# Substitutions in a minibinder against a DUF559 domain-containing protein

The starting design is a 71-residue minibinder with four helices, modelled against a DUF559 domain-containing protein from Cytophagales. Its first helix, the following loop and the start of its second helix lie against the target's C-terminal helix and nearby loops.

Target sequence: MSQLIHNRKHMEAVRRDLRKGPTDAEARLWERLRNSQLLGRKFRRQHSVGMYVLDFYCPAERLAVEVDGSAHAPAEARQHDAERDATLAQLAIHTLRVTNNEVEMDIDAVLAKIIACFSR

Starting binder: SLLLEKLEAIVFLFLRNPGSRTVRADLRDYIRRAAADPRFRRIARLSERVVEGEATEREVRREFREQKRAQ

Structure prediction before any mutation:
């Protein structure tokens, strides 16, 4: 009972994070990923894996694509990202991290990076 | 072939944005890899012409369609 109540409250916080609106870069990238238009791979937005919410996730390739706000993030943020990526890797999920600037400046290069990660 | 699928996708990304130096570099890498495979030499040569601005989109669509049928 206690753990069920705790898990429910935790999932409510996770769902609120899922409902945060996409950044402009995330919205632009989604328009290129949606409807399986990138080599027939289906992507999902704001996909939950355990405690983490992934910006985009392709189940067929087990590939997460994260749109990050800064290439020069503080050390604490980089350590959290490394721990997150390692946890996802234990689940056989590969993470590709791109910046908002990369998406805004050359989205086709971002798509090329995503294509390069496909292995199936 | 995954290599053929990736080459096709990168060719069309390049046609959309020929000014992207990153996409151009990726396309040249895929062309080199395709050229090393006898099955894909014709499509690799077409793709070289795309990089040089010497192939039309209509020609590209036809050639990739024919290449996929040959598999």
């Amino acid at each position: 009972m206690s753990q069920l109540i705790h898990n429910r409250k935790h999932m409510e916080a996770v769902r609120r994070d899922l409902r945060k609106g996409p950044t402009d870069a995330e919205a632009r990238l989604w328009e290129r990923l949606r409807n399986s238009q990138l080599l027939g791979r289906k992507f999902r937005r704001q996909h939950s894996v355990g405690m983490y919410v992934l910006d985009f996730y392709c189940p067929a390739e087990r590939l997460a694509v994260e749109v990050d706000g800064s290439a020069h993030a503080p050390a604490e943020a980089r350590q959290h990202d490394a721990e997150r990526d390692a946890t996802l890797a234990q689940l056989a999920i590969h993470t590709l991290r791109v910046t908002n600037n990369e998406v805004e400046m050359d989205i086709d290069a971002v798509l090329a990076k995503i294509i390069a990660c496909f292995s199936r | 072939s995954l290599l053929l699928e990736k080459l096709e996708a990168i060719v069309f990304l390049f046609l959309r944005n020929p000014g992207s130096r990153t996409v151009r570099a990726d396309l040249r890498d895929y062309i080199r890899r395709a050229a090393a495979d006898p099955r894909f030499r014709r499509i690799a040569r077409l793709s070289e012409r795309v990089v040089e601005g010497e192939a039309t989109e209509r020609e590209v669509r036809r050639e990739f369609r024919e290449q996929k049928r040959a598999q």

Along binder helix 1, Leu2 rests on target Ser119, and Glu5 forms a salt bridge with target Arg41. Lys6 lies across the target's Ile115 and Phe118, hydrogen bonding to the latter's backbone. Ala9 meets target Leu39, Ile10 meets target Ala112, and Leu13 sits among the target's Asp108, Leu111 and Ala112. Arg16 pairs with target Asp108, although it also comes near the like-charged target Arg32.

In the binder's loop, Asn17 and Ser20 hydrogen bond to target Asp106, and Asn17 also bonds to target Asp108. On helix 2, Thr22 and Val23 cover target Ala109.

All structures and rankings here are a model's predictions, not measurements. Each variant is made from the incumbent, the best design so far, and compared with it.

1. A9Q ranks far lower than the starting design and is dropped. Ala9, on binder helix 1, fits against target Leu39, whereas the glutamine variant cannot be placed on the target with confidence. A spot suited to a methyl group probably has little room for a longer, polar side chain.

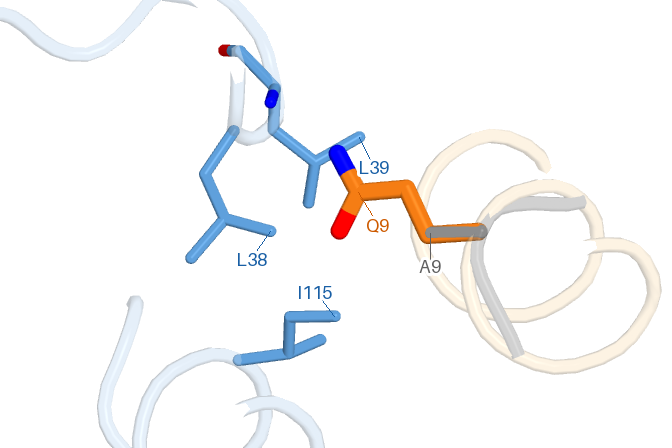
A9Q overlaid on the earlier pose near target Leu38, Leu39 and Ile115, with the old side chain gray, the new one orange and target residues blue. The close-ups each come from a single predicted structure, whose polar contacts are dashed; only those that persist from model to model count as bonds in the text.

2. E5K and K6I together also rank far lower, leaving the starting design in place. No reliable pose emerges. On helix 1, E5K puts a positive charge where the binder paired with target Arg41, and K6I removes the amine that can bond to the backbone of target Phe118. Either change could be costly, and this variant cannot separate them.

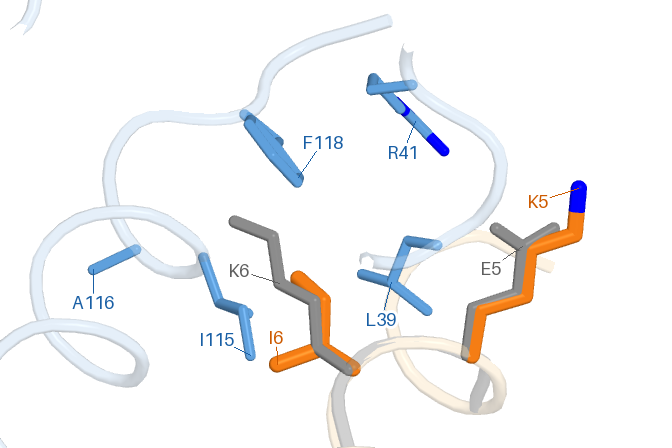
E5K and K6I overlaid on the earlier pose, with target Leu39, Arg41, Ile115, Ala116 and Phe118.

3. R28E ranks higher and becomes the incumbent. Neither arginine nor glutamate at this helix 2 position keeps a contact with the target, so the contacts do not explain the gain. Reversing the charge may alter electrostatics within the binder.

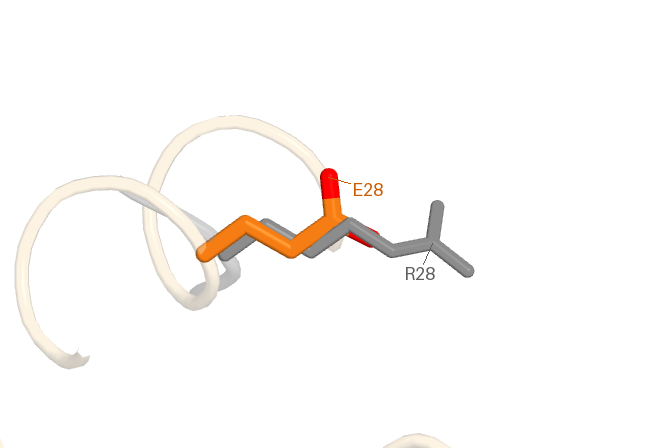
R28E, with no target residue close enough to be drawn.

4. With Y30E, the design ranks far lower, so the tyrosine stays. Tyr30, on binder helix 2, only grazes the target's Ile115 and Ala116, yet with glutamate there the binder's placement becomes uncertain. The ring may support the binder's own packing beside this nonpolar patch, a job a charged side chain would do poorly.

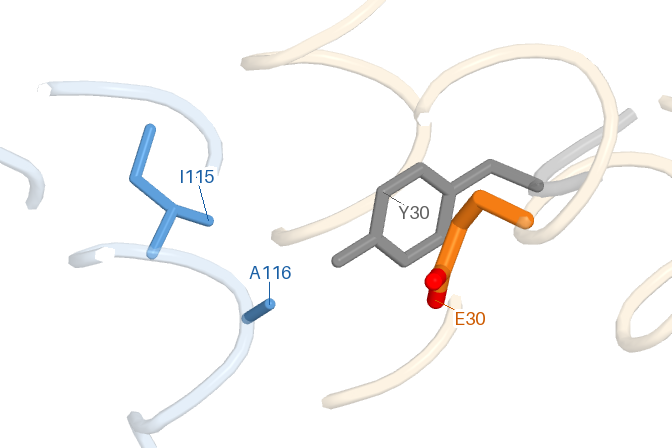
Y30E beside target Ile115 and Ala116.

5. The pair I10V and L15F ranks far higher, and both helix 1 substitutions are carried forward. In the incumbent, Ile10 touches the target's Ala112 and Ile115, while the smaller valine touches only Ile115. Position 15 has no lasting target contact as either leucine or phenylalanine, and binder Asn17 loses its hydrogen bond to target Asp108. The ranking thus rises even as contacts disappear. Valine may let the helix settle better, or phenylalanine may firm up the fold, but neither can be credited alone.

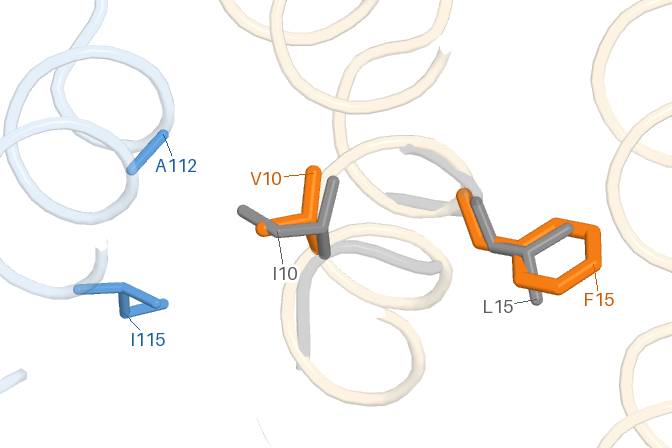
I10V and L15F, with target Ala112 and Ile115.

6. D29E ranks lower and is set aside. This helix 2 substitution keeps the negative charge and adds one methylene group. Neither residue engages the target steadily, which leaves the decline without a clear cause.

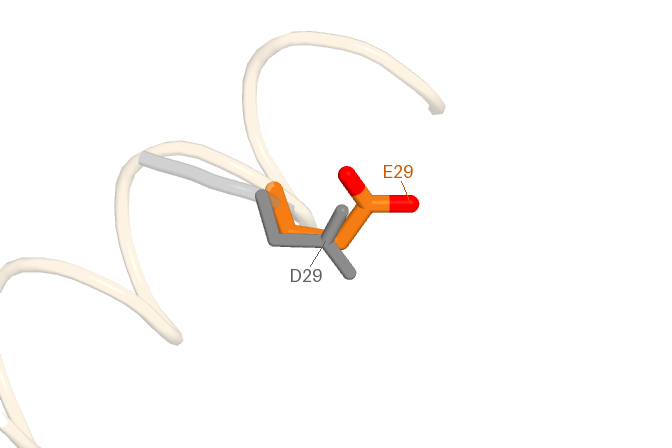
D29E, with no target residue within drawing range.

7. F40L yields a higher-ranking design, which takes over as incumbent. Position 40, on helix 3, holds no target contact before or after, although binder Leu2 now reaches target Arg120. A smaller hydrophobic side chain might adjust how the helices fit together, and the new contact could be incidental.

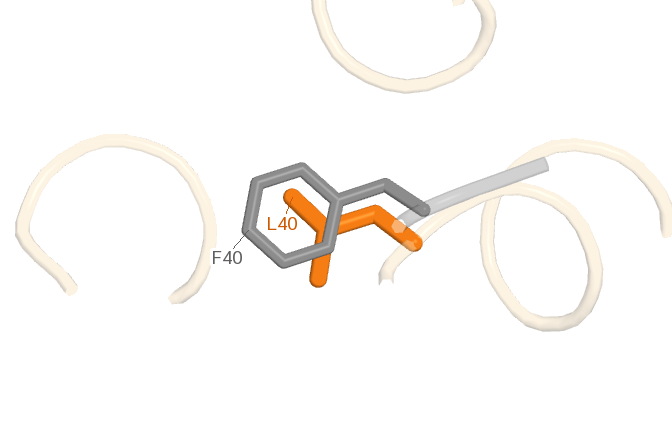
F40L, with no target residue near enough to show.

8. D26I ranks far lower and is not kept. Asp26, on binder helix 2, brushes the target's Ala112 and Lys113, whereas isoleucine settles against Ala112. The added nonpolar contact may not make up for losing a negative charge near the target's lysine, or the branched side chain may disturb the fit.

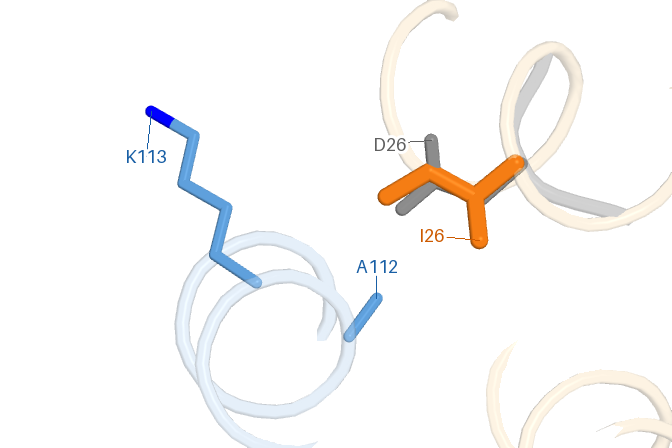
D26I next to target Ala112 and Lys113.

9. The K6R variant ranks far lower, and lysine remains. In the incumbent, this helix 1 lysine lies along the target's Ile115 and Phe118 and hydrogen bonds to the backbone of both. With arginine, the model finds no dependable arrangement. Positive charge alone is evidently not enough: lysine's compact amine probably suits the carbonyls at the end of the target helix better than a broad guanidinium group does.

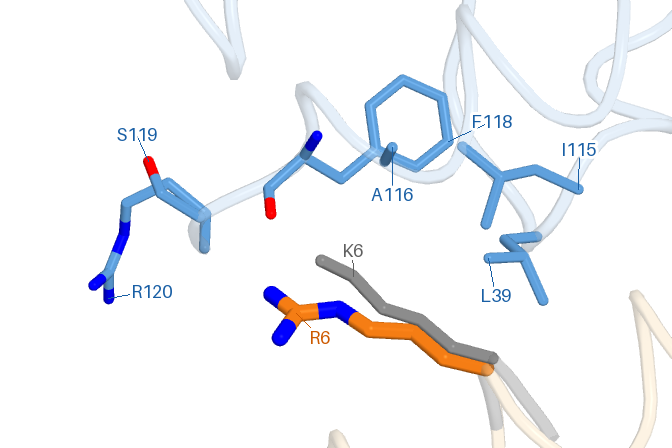
K6R overlaid on the earlier pose, among target residues including Ile115, Phe118, Ser119 and Arg120.

10. E63R ranks about level with the incumbent, which stays. Neither side chain at this helix 4 position has a steady partner on the target. Binder Leu2 loses its contact with target Arg120, suggesting that this contact matters little.

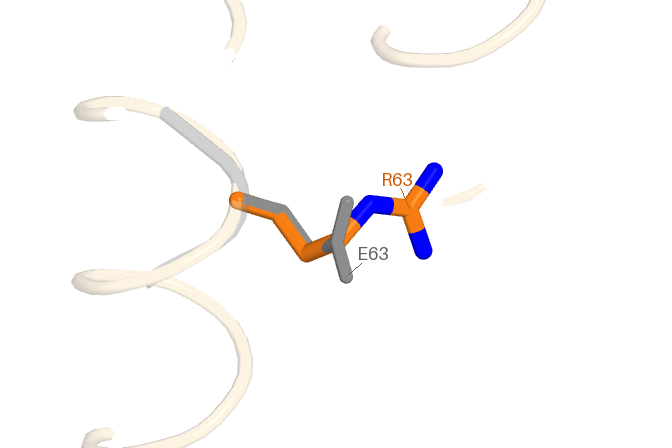
E63R, with no target residue close enough to appear.

11. Combining L2F with Y30T gives a far lower ranking, and both are discarded. Binder Leu2 had rested on the target's Ser119 and Arg120, and Tyr30 had skimmed its Ile115 and Ala116. The variant has no trustworthy pose. Phenylalanine may be too bulky at the start of helix 1, or threonine too small on helix 2. The Y30E result makes the tyrosine's loss a plausible cause without clearing L2F.

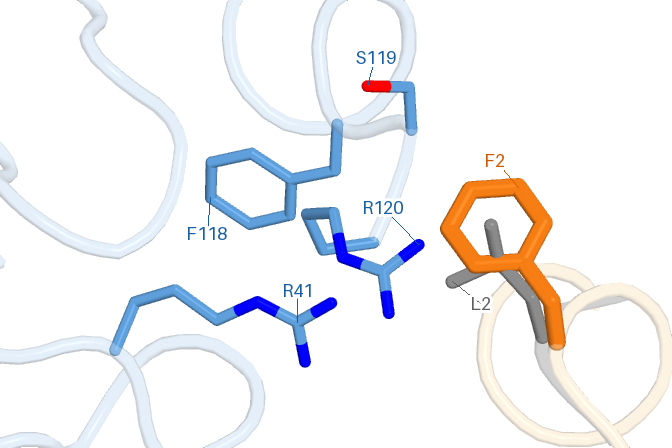
L2F overlaid on the earlier pose, with target Arg41, Phe118, Ser119 and Arg120.

12. L46E leaves the ranking essentially unchanged and is not adopted. Exchanging a hydrophobic residue for an acid is a big chemical step, but this helix 3 position keeps no target contact in either form. The contact between binder Leu2 and target Arg120 again disappears without evident cost.

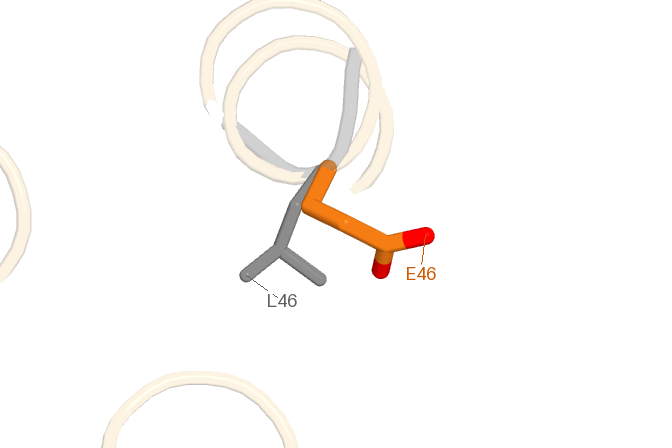
L46E, with no target residue in drawing range.

13. E52R roughly ties with the incumbent, so the glutamate is retained. Also on helix 3, this position has no persistent target contact with either charge. Binder Leu2 once more parts from target Arg120.

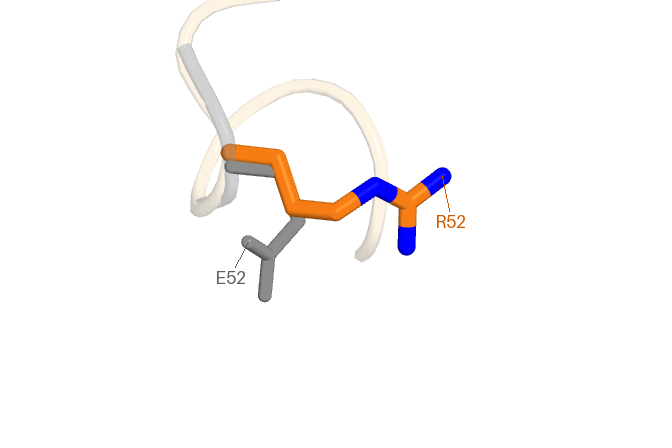
E52R, with no target residue near enough to be drawn.

14. Y30L ranks lower and is rejected. Leucine gives up the tyrosine's light touch on target Ile115 and Ala116. Elsewhere, binder Lys6 loses its hydrogen bond to the backbone of target Ile115, Leu2 leaves target Arg120, and Asp26 comes to rest on target Ala112. These shifts suggest that tyrosine helps hold the interface in position in a way that a smaller hydrophobic residue does not.

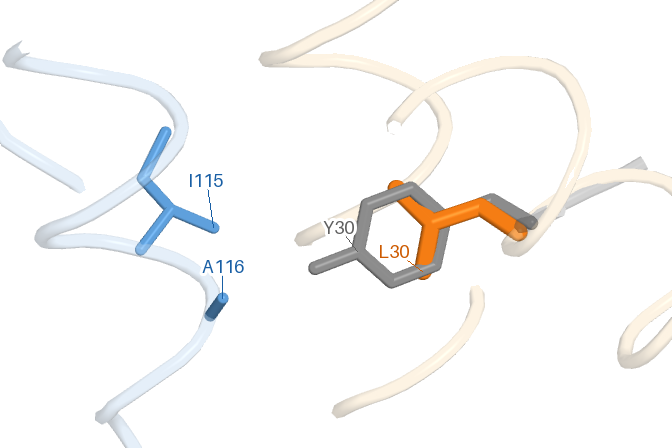
Y30L beside target Ile115 and Ala116.

15. Together, L46E and T56S rank lower, and the incumbent holds. Neither position 46 on helix 3 nor position 56 in the following loop makes steady target contact, before or after. Since L46E alone made little difference, the decline points to T56S or to the combination, though the contacts offer no explanation.

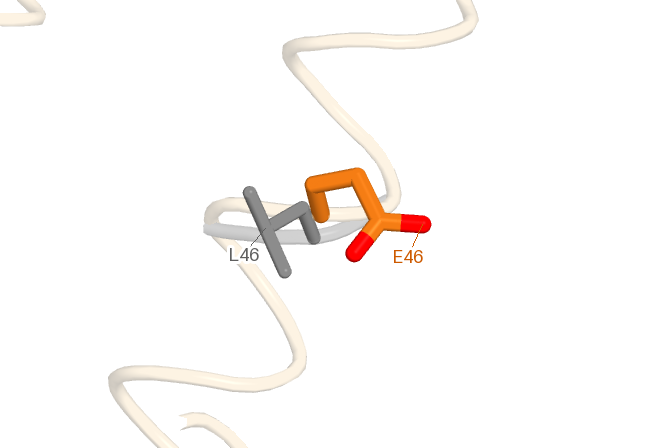
L46E, with no target residue close enough to show.

16. D26I paired with T56S ranks lower, and neither is kept. Binder Ile26 again lies against target Ala112, replacing aspartate's glancing contact with that residue and target Lys113. Position 56 still has no steady partner. The drop is smaller than with D26I alone, so the effect of T56S seems to depend on context.

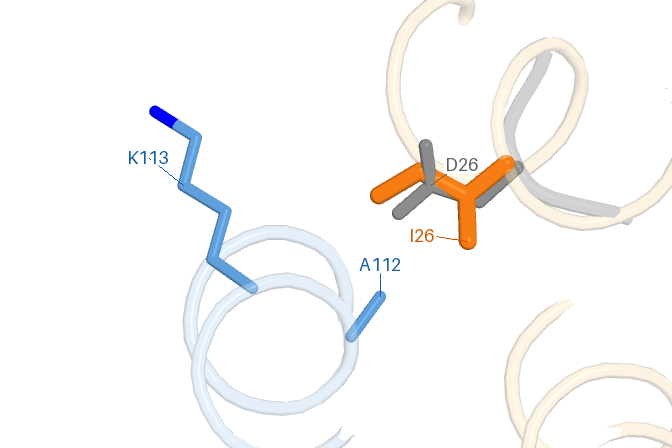
D26I with target Ala112 and Lys113.

The best design overall is variant 7, which carries I10V, L15F, R28E and F40L. It ranks far higher than the starting design, and its interface is predicted with confidence.

Final binder: SLLLEKLEAVVFLFFRNPGSRTVRADLEDYIRRAAADPRLRRIARLSERVVEGEATEREVRREFREQKRAQ

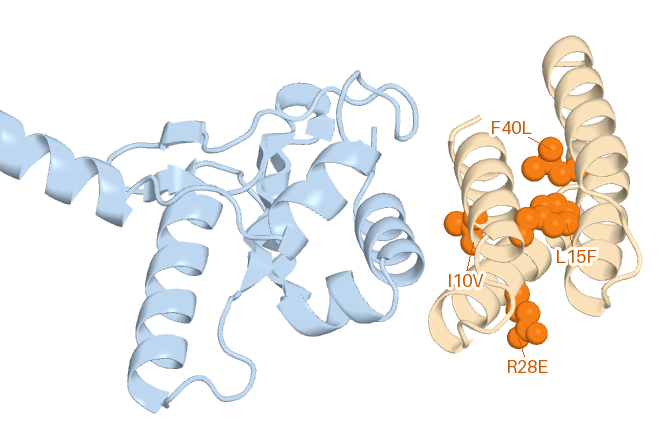
The final complex, with the target pale blue, the binder pale orange and the side chains that differ from the start as orange spheres.

Against this target, the predictions favor a helix with a closely fitted nonpolar face: a tiny Ala9 against target Leu39, a compact Val10 against target Ile115, and Leu13 over target Leu111 and Ala112. They favor lysine specifically at position 6, where it bonds to the backbone of target Ile115 and Phe118.

Around that core, the best design pairs an acidic Glu5 with target Arg41 and a basic Arg16 with target Asp108. Its small polar Asn17 and Ser20 bond to target Asp106, while Thr22 and Val23 cover target Ala109 and Leu2 meets the target's C-terminus. These roles rest on the modelled structure, since none of these positions was changed alone.

At the edge of the interface, the predictions favor keeping the binder's aromatic Tyr30 and acidic Asp26, light as their contacts are. Away from it, they favor Glu28, Leu40 and, in company with Val10, Phe15. They disfavor glutamine at position 9, arginine at 6, isoleucine at 26, glutamate at 29 and the E5K and K6I pair. Against this target, neither a conservative substitution nor an extra contact guarantees better predicted binding.